Scientist: The target is the flagellar protein FliL from Rhodospirillales, possibly just one domain of it. Its sequence is MLAGALAALPLLLAGGAARAGGPYRPPQNHFRLQPFAIPVPARGPFGLATVELDIVLKADIWRDYTRSQQPRLQGLLLAENWNLAVGNDGKVGAETALLLKQRATEIARDVLGDIVTEVLIVSLVVT

The starting minibinder is SEEEVGQELKQVLMEAHEELKTENFDEAGIKAHMDELEAKVDALIAKITNEKKKRALEIFFNGIKAYAQDRIQQLRAQ

Modelled complex:
């Protein structure tokens, strides 16, 4: 079971390789990271926050380099001490999400350097 | 119960990740640690039918694998 899910994730990333002569590709300077999960204090039934991020790059030429660094990025994102506060509604509030975005942008710049414009939170869901 | 299995797997993953962060493994040690972890994950995740919990735990495990791979790459670059 777990092996099947893992195989699907790498296949999606491999399918993201650029095709020369492809037509329209917006947003071409965005790279969607594989999701990661952050343990949060047990509030509600389970206590994992699943995070999905886009890295906004200065140019689309940096997509392949970014893909090559994804294991390092994912590892550092998981290792960060996030201390996410979860509200009474079981969700992460806007102020906490902004801090996550700011710190994730710092981490992305530490790995990738000046090619990172910013990091965007695409999804932030507590299970 | 399924809730207890999910919490157990979450705890197994948290402990394994902490061990990777704090122990001074060589490459073979990392691979052995990850093989042992994967066996525990496979055994426990098969007991979980809630798709949201299962997916979150899979994402968590995938993150730990990425961390382990990064450490192996760093060791190879030495």

Where does it sit?

Colleague: Its first and third helices cover a largely nonpolar site: a target loop carrying Pro45 and Phe46, strand residues including Ala37 and Leu48, and a helical stretch from Gln70 to Ala79. All structures and outcomes here are model predictions, untested by experiment.

Scientist: The first step mutates binder isoleucine 59 to alanine. It touches target Pro35, Phe36, Ala37 and Thr50. What happens?

Colleague: The design is predicted to bind more weakly. Alanine loses Ala37 and Thr50, probably being too short to cover the strands. The starting design remains our reference, the best so far.

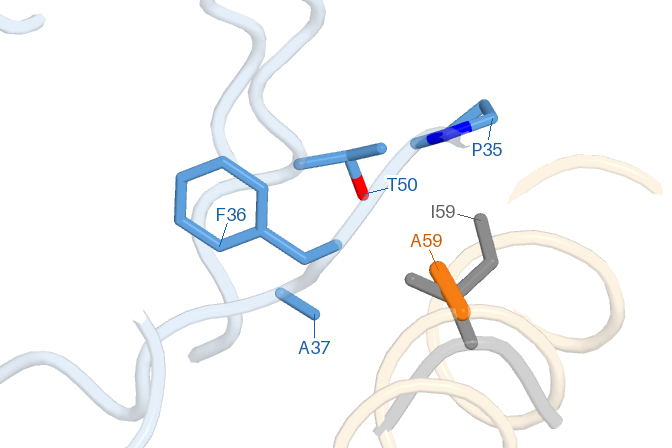
Isoleucine 59 to alanine near Pro35, Phe36, Ala37 and Thr50, with the old side chain gray, the new orange and target residues blue. In every panel, a dashed line is a polar contact in that particular model; a bond that most other predictions lack is treated as absent in the text.

Scientist: Next come binder glycine 6 to alanine and histidine 17 to phenylalanine. The glycine grazes target Phe46, and the histidine meets Leu78.

Colleague: The modelled interaction gets stronger, and this becomes the reference. Ala6 rests against Phe46, while Phe17 spans Leu78 and Ala79. Both add nonpolar contact, so either could be responsible.

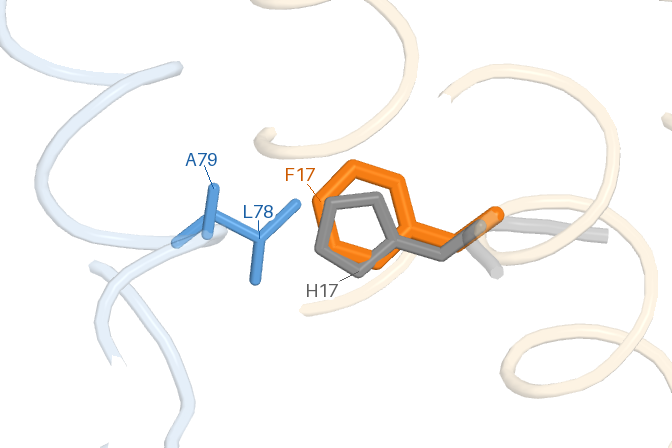
Histidine 17 to phenylalanine beside target Leu78 and Ala79.

Scientist: What about binder glutamine 7 to glutamate with leucine 57 to phenylalanine? Both touch target Phe46; the glutamine also meets Pro45, and the leucine Leu48.

Colleague: The pair is predicted to be deleterious. Both positions lose Phe46, and binder Lys10 loses its hydrogen bond to that residue's backbone. A poorer fit around the loop may explain it.

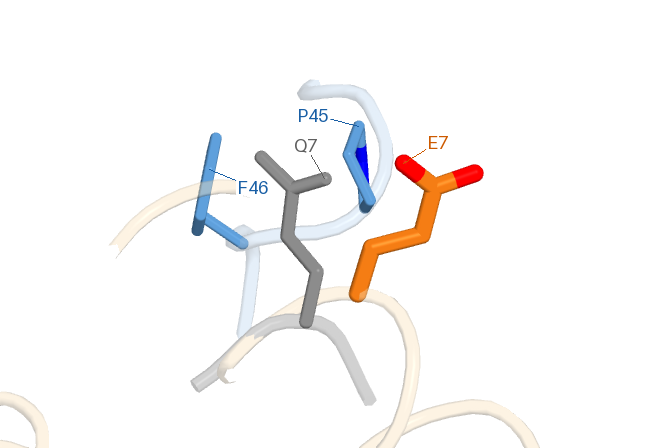
Glutamine 7 to glutamate beside target Pro45 and Phe46.

Scientist: And binder alanine 56 to arginine with leucine 57 to glutamine? Both lie against target Phe46 and Leu48.

Colleague: The modelled interaction gets much weaker. Arg56 contacts Thr127 instead, and Gln57 only brushes Leu48. Polar side chains seem ill suited to this greasy patch.

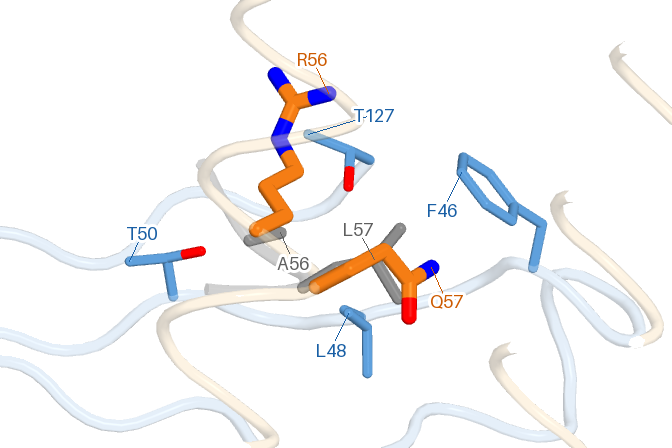
Alanine 56 to arginine and leucine 57 to glutamine near target Phe46, Leu48, Thr50 and Thr127.

Scientist: How about binder alanine 66, which touches target Gln74, to phenylalanine?

Colleague: That is predicted to bind more tightly, so it joins Ala6 and Phe17 in the reference. The ring keeps Gln74 and reaches Gln34 and Pro71, plausibly covering surface that a methyl group leaves exposed.

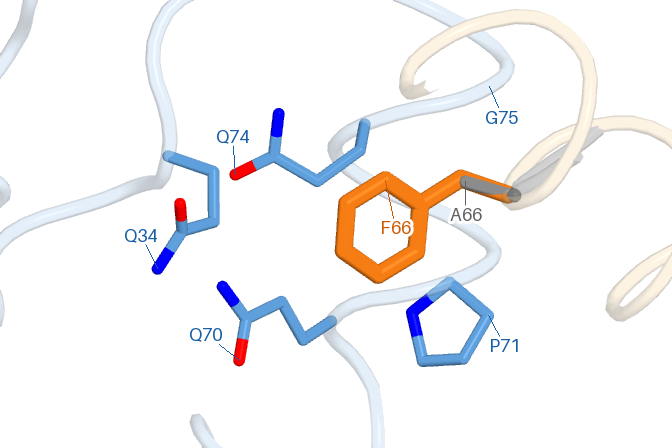
Alanine 66 to phenylalanine among target Gln34, Gln70, Pro71, Gln74 and Gly75.

Scientist: Now binder lysine 10 to isoleucine. The lysine lies along target Phe46 and Leu48 and hydrogen-bonds to the backbone of Pro45 and Phe46.

Colleague: The modelled interaction gets weaker. Isoleucine retains the nonpolar contacts but has no amino group to offer backbone carbonyls, which suggests those bonds matter.

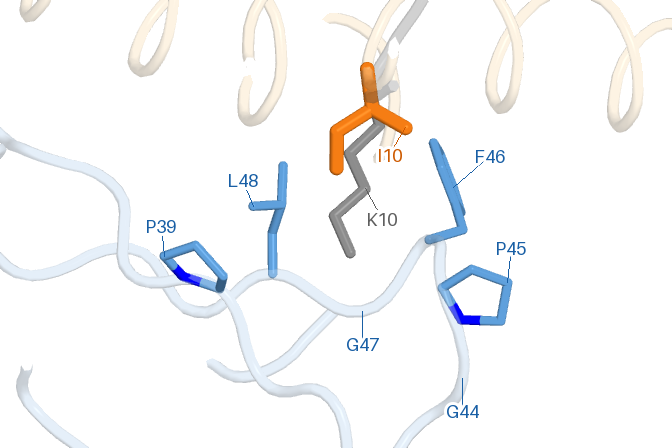
Lysine 10 to isoleucine beside target Pro45, Phe46, Gly47 and Leu48.

Scientist: What of that same lysine 10 to alanine, plus binder aspartate 70 to glutamate? The aspartate touches target Pro71 and Arg72.

Colleague: The design is predicted to bind much more weakly. Ala10 keeps only Phe46, without hydrogen bonds, and Glu70 only Arg72. Losing the lysine probably contributes, though the mutations can't be separated.

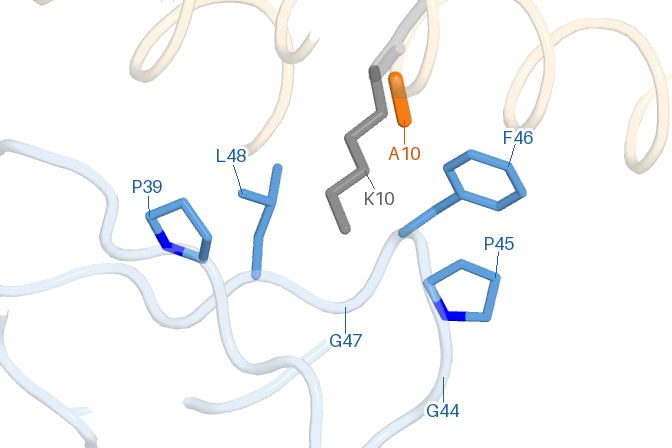
Lysine 10 to alanine near target Pro45, Phe46, Gly47 and Leu48.

Scientist: Next is binder phenylalanine 66 to tryptophan, where the ring meets target Gln34, Pro71 and Gln74.

Colleague: It is predicted to be neutral, and phenylalanine stays. Tryptophan keeps those contacts and adds Gln70, so the smaller ring may already cover the useful surface.

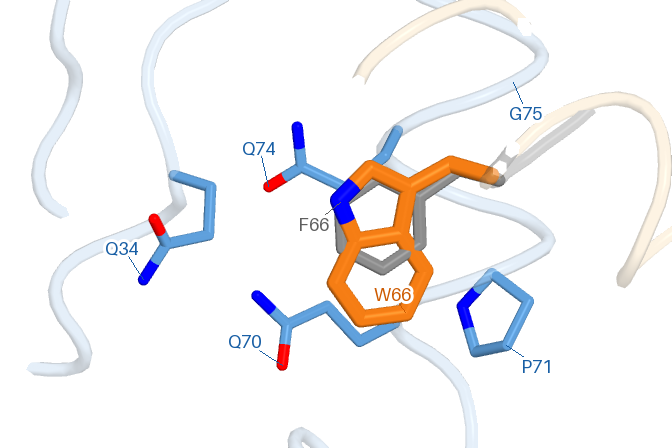
Phenylalanine 66 to tryptophan among target Gln34, Gln70, Pro71, Gln74 and Gly75.

Scientist: What does binder alanine 56 to arginine do alone, at its spot against target Phe46 and Leu48?

Colleague: It is predicted to be strongly deleterious. Arginine hydrogen-bonds to Thr127 but abandons both nonpolar partners, and binder Lys53 and Leu57 lose Phe46 too. Its bulk probably disturbs the helix's close approach.

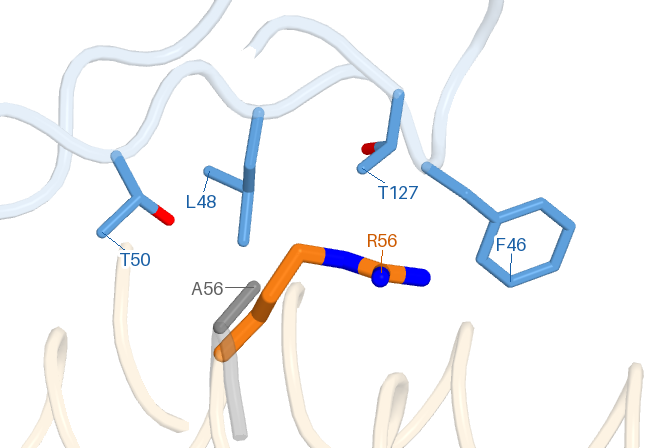
Alanine 56 to arginine near target Phe46, Leu48, Thr50 and Thr127.

Scientist: And binder lysine 10 to glycine, at the position that bonds to the target loop and touches Leu48?

Colleague: The modelled interaction gets far weaker. Glycine hardly reaches Phe46, and binder Ala6, Gln7 and Lys53 lose it, although Met14 and Phe60 pick it up. Unlike isoleucine, glycine sacrifices packing as well as hydrogen bonds, and it may loosen the helix.

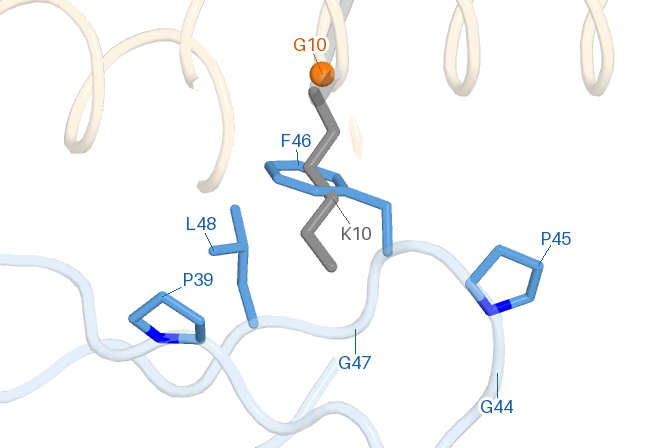
Lysine 10 to glycine near target Pro45, Phe46, Gly47 and Leu48.

Scientist: Then binder aspartate 70 to glutamine with glutamine 73 to valine. The aspartate meets target Pro71 and Arg72; the glutamine skims Pro71.

Colleague: Together they are predicted to bind more weakly. Binder Gln70 retains only Arg72, and Val73 makes no lasting contact. Removing a negative charge beside the arginine is one possible cause.

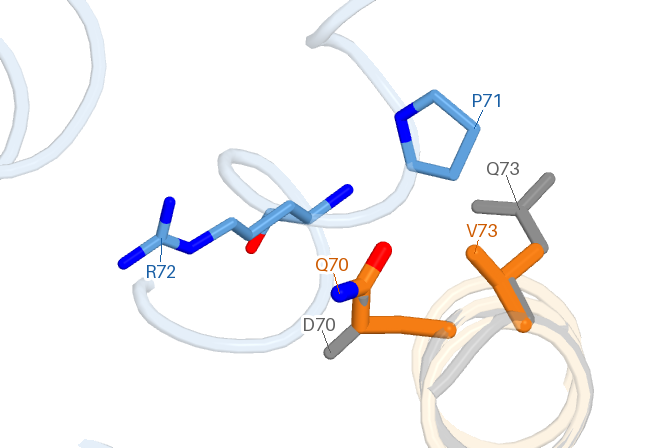
Aspartate 70 to glutamine and glutamine 73 to valine near target Pro71 and Arg72, with the old binder overlaid on the new pose.

Scientist: What about binder alanine 56 to proline, again beside target Phe46 and Leu48?

Colleague: That is predicted to be deleterious. Proline touches Leu48, Thr50 and Thr127, but both it and binder Leu57 lose Phe46. Though compact, it lacks a backbone NH and may distort the helix.

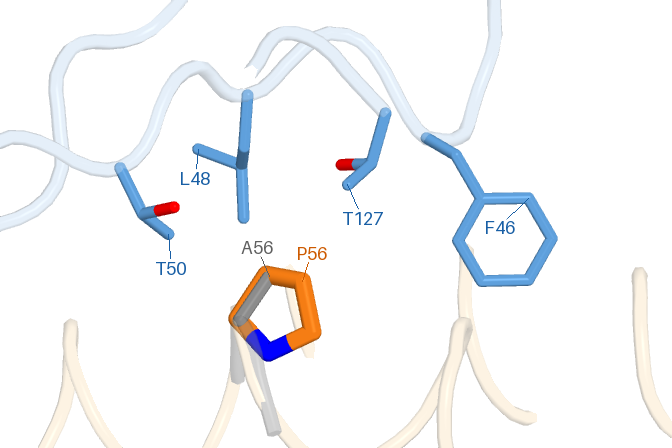
Alanine 56 to proline near target Phe46, Leu48, Thr50 and Thr127.

Scientist: How does binder glutamine 7, on target Pro45 and Phe46, take mutation to lysine?

Colleague: The modelled interaction is essentially unchanged, so glutamine stays. Lysine touches only Pro45, suggesting that this position's contact with Phe46 is dispensable.

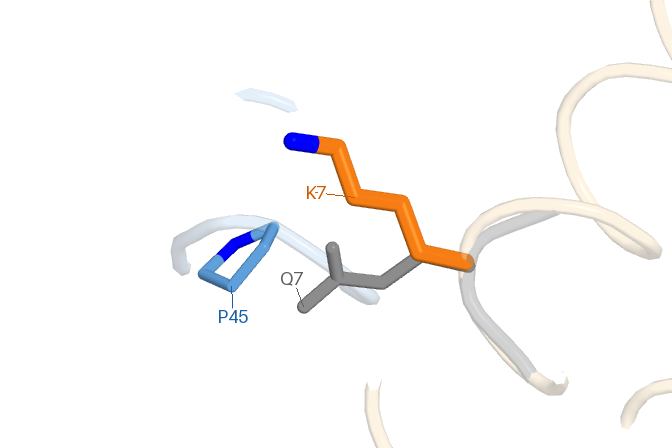
Glutamine 7 to lysine beside target Pro45, with the old binder overlaid on the new pose.

Scientist: And binder isoleucine 64, which rests on target Leu78, to phenylalanine?

Colleague: The design is predicted to bind far more weakly. The ring still meets Leu78, but binder Lys10 loses Leu48 and its hydrogen bond to Phe46. Perhaps the extra bulk shifts the binder; the local contact doesn't explain it.

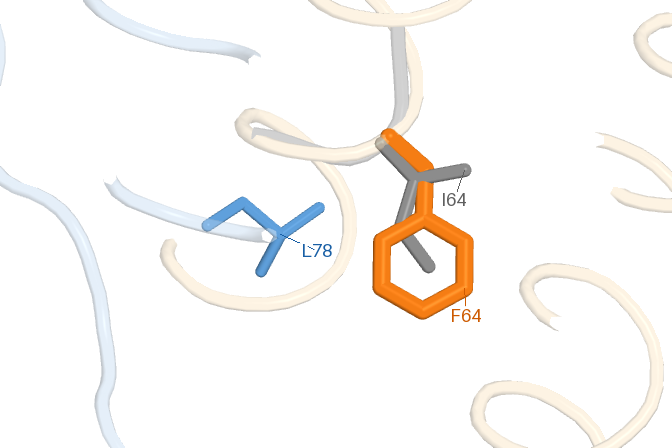
Isoleucine 64 to phenylalanine beside target Leu78.

Scientist: Now binder alanine 56 to glutamate with phenylalanine 66 to leucine. The alanine touches target Phe46 and Leu48; the ring, Gln34, Pro71 and Gln74.

Colleague: They are predicted to be strongly deleterious. Glu56 keeps Leu48 and hydrogen-bonds to Thr127 but loses Phe46, while Leu66 holds only Gln74. Crowding at 56 and reduced coverage at 66 could both contribute.

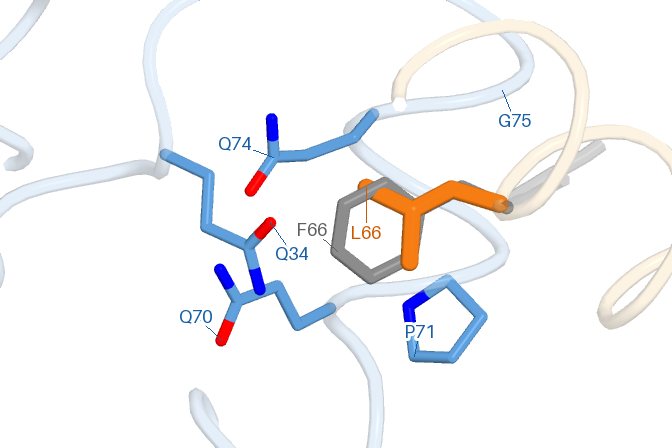
Phenylalanine 66 to leucine among target Gln34, Gln70, Pro71, Gln74 and Gly75.

Scientist: What about binder glutamine 7 to isoleucine with aspartate 70 to glutamine? The former meets target Pro45 and Phe46, the latter Pro71 and Arg72.

Colleague: The modelled interaction gets weaker. Both keep their partners, so contacts offer no explanation. The lost charge near Arg72 is again a candidate, but no step changes position 70 alone.

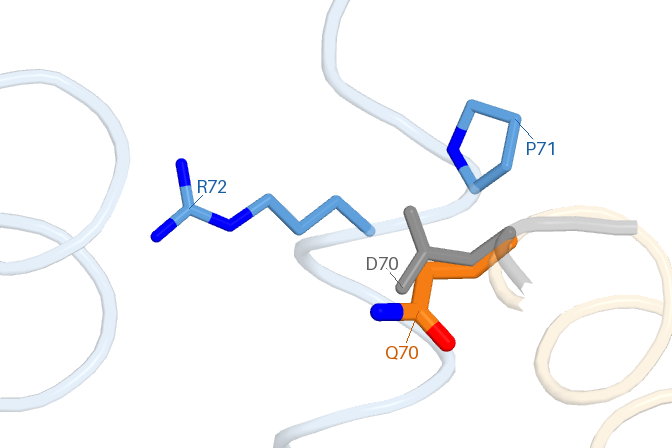
Aspartate 70 to glutamine beside target Pro71 and Arg72.

Scientist: And binder phenylalanine 66 to serine with tyrosine 67 to glutamate? The phenylalanine covers target Gln34, Pro71 and Gln74, and the tyrosine Gly75 and Ala79.

Colleague: That design is predicted to bind much more weakly. Both replacements scarcely touch the target, and binder Ile64 loses Leu78. Removing the rings likely strips away much of the packing against the target helix.

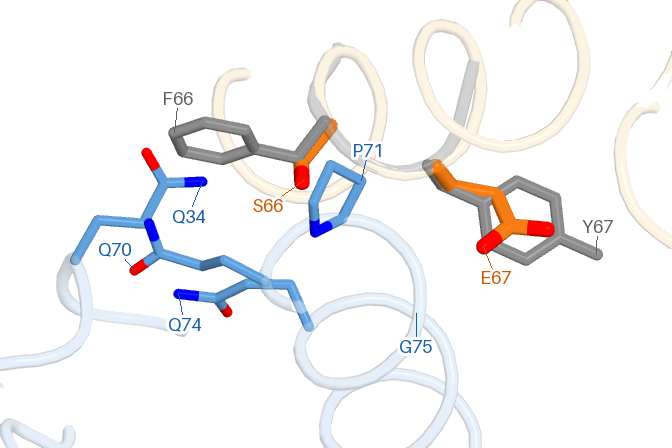
Phenylalanine 66 to serine and tyrosine 67 to glutamate near target Gln34, Pro71, Gln74 and Gly75, with the old binder overlaid on the new pose.

Scientist: Which design comes out best overall?

Colleague: The reference carrying glycine 6 to alanine, histidine 17 to phenylalanine and alanine 66 to phenylalanine. Its interface is confidently modelled, and it is predicted to bind far more tightly than the start. Its sequence is SEEEVAQELKQVLMEAFEELKTENFDEAGIKAHMDELEAKVDALIAKITNEKKKRALEIFFNGIKFYAQDRIQQLRAQ

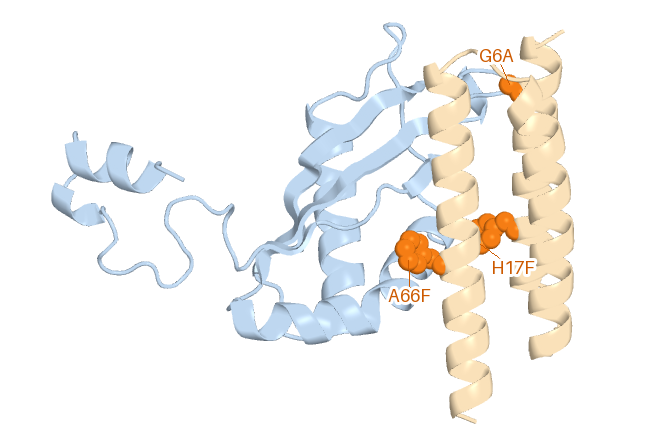
The final complex, with the target pale blue, the binder pale orange and the side chains that differ from the start as orange spheres.

Scientist: So what does this target want from a binder?

Colleague: The predictions favor close nonpolar packing, with hydrogen bonds to the loop backbone. Around target Phe46 and Leu48, that means binder Lys10 for both jobs and a small alanine at 56. Binder Ile59 covers the strands, Ile64 suits target Leu78, and an aromatic ring at 66 spans Gln34, Pro71 and Gln74. Ala6, Phe17, Leu57, Tyr67 and Asp70 look worth keeping, though their evidence comes only from paired mutations.

The predictions disfavor shortening 10 or 59, enlarging 64 to phenylalanine, and putting proline or long charged side chains at 56, even ones that gain a hydrogen bond.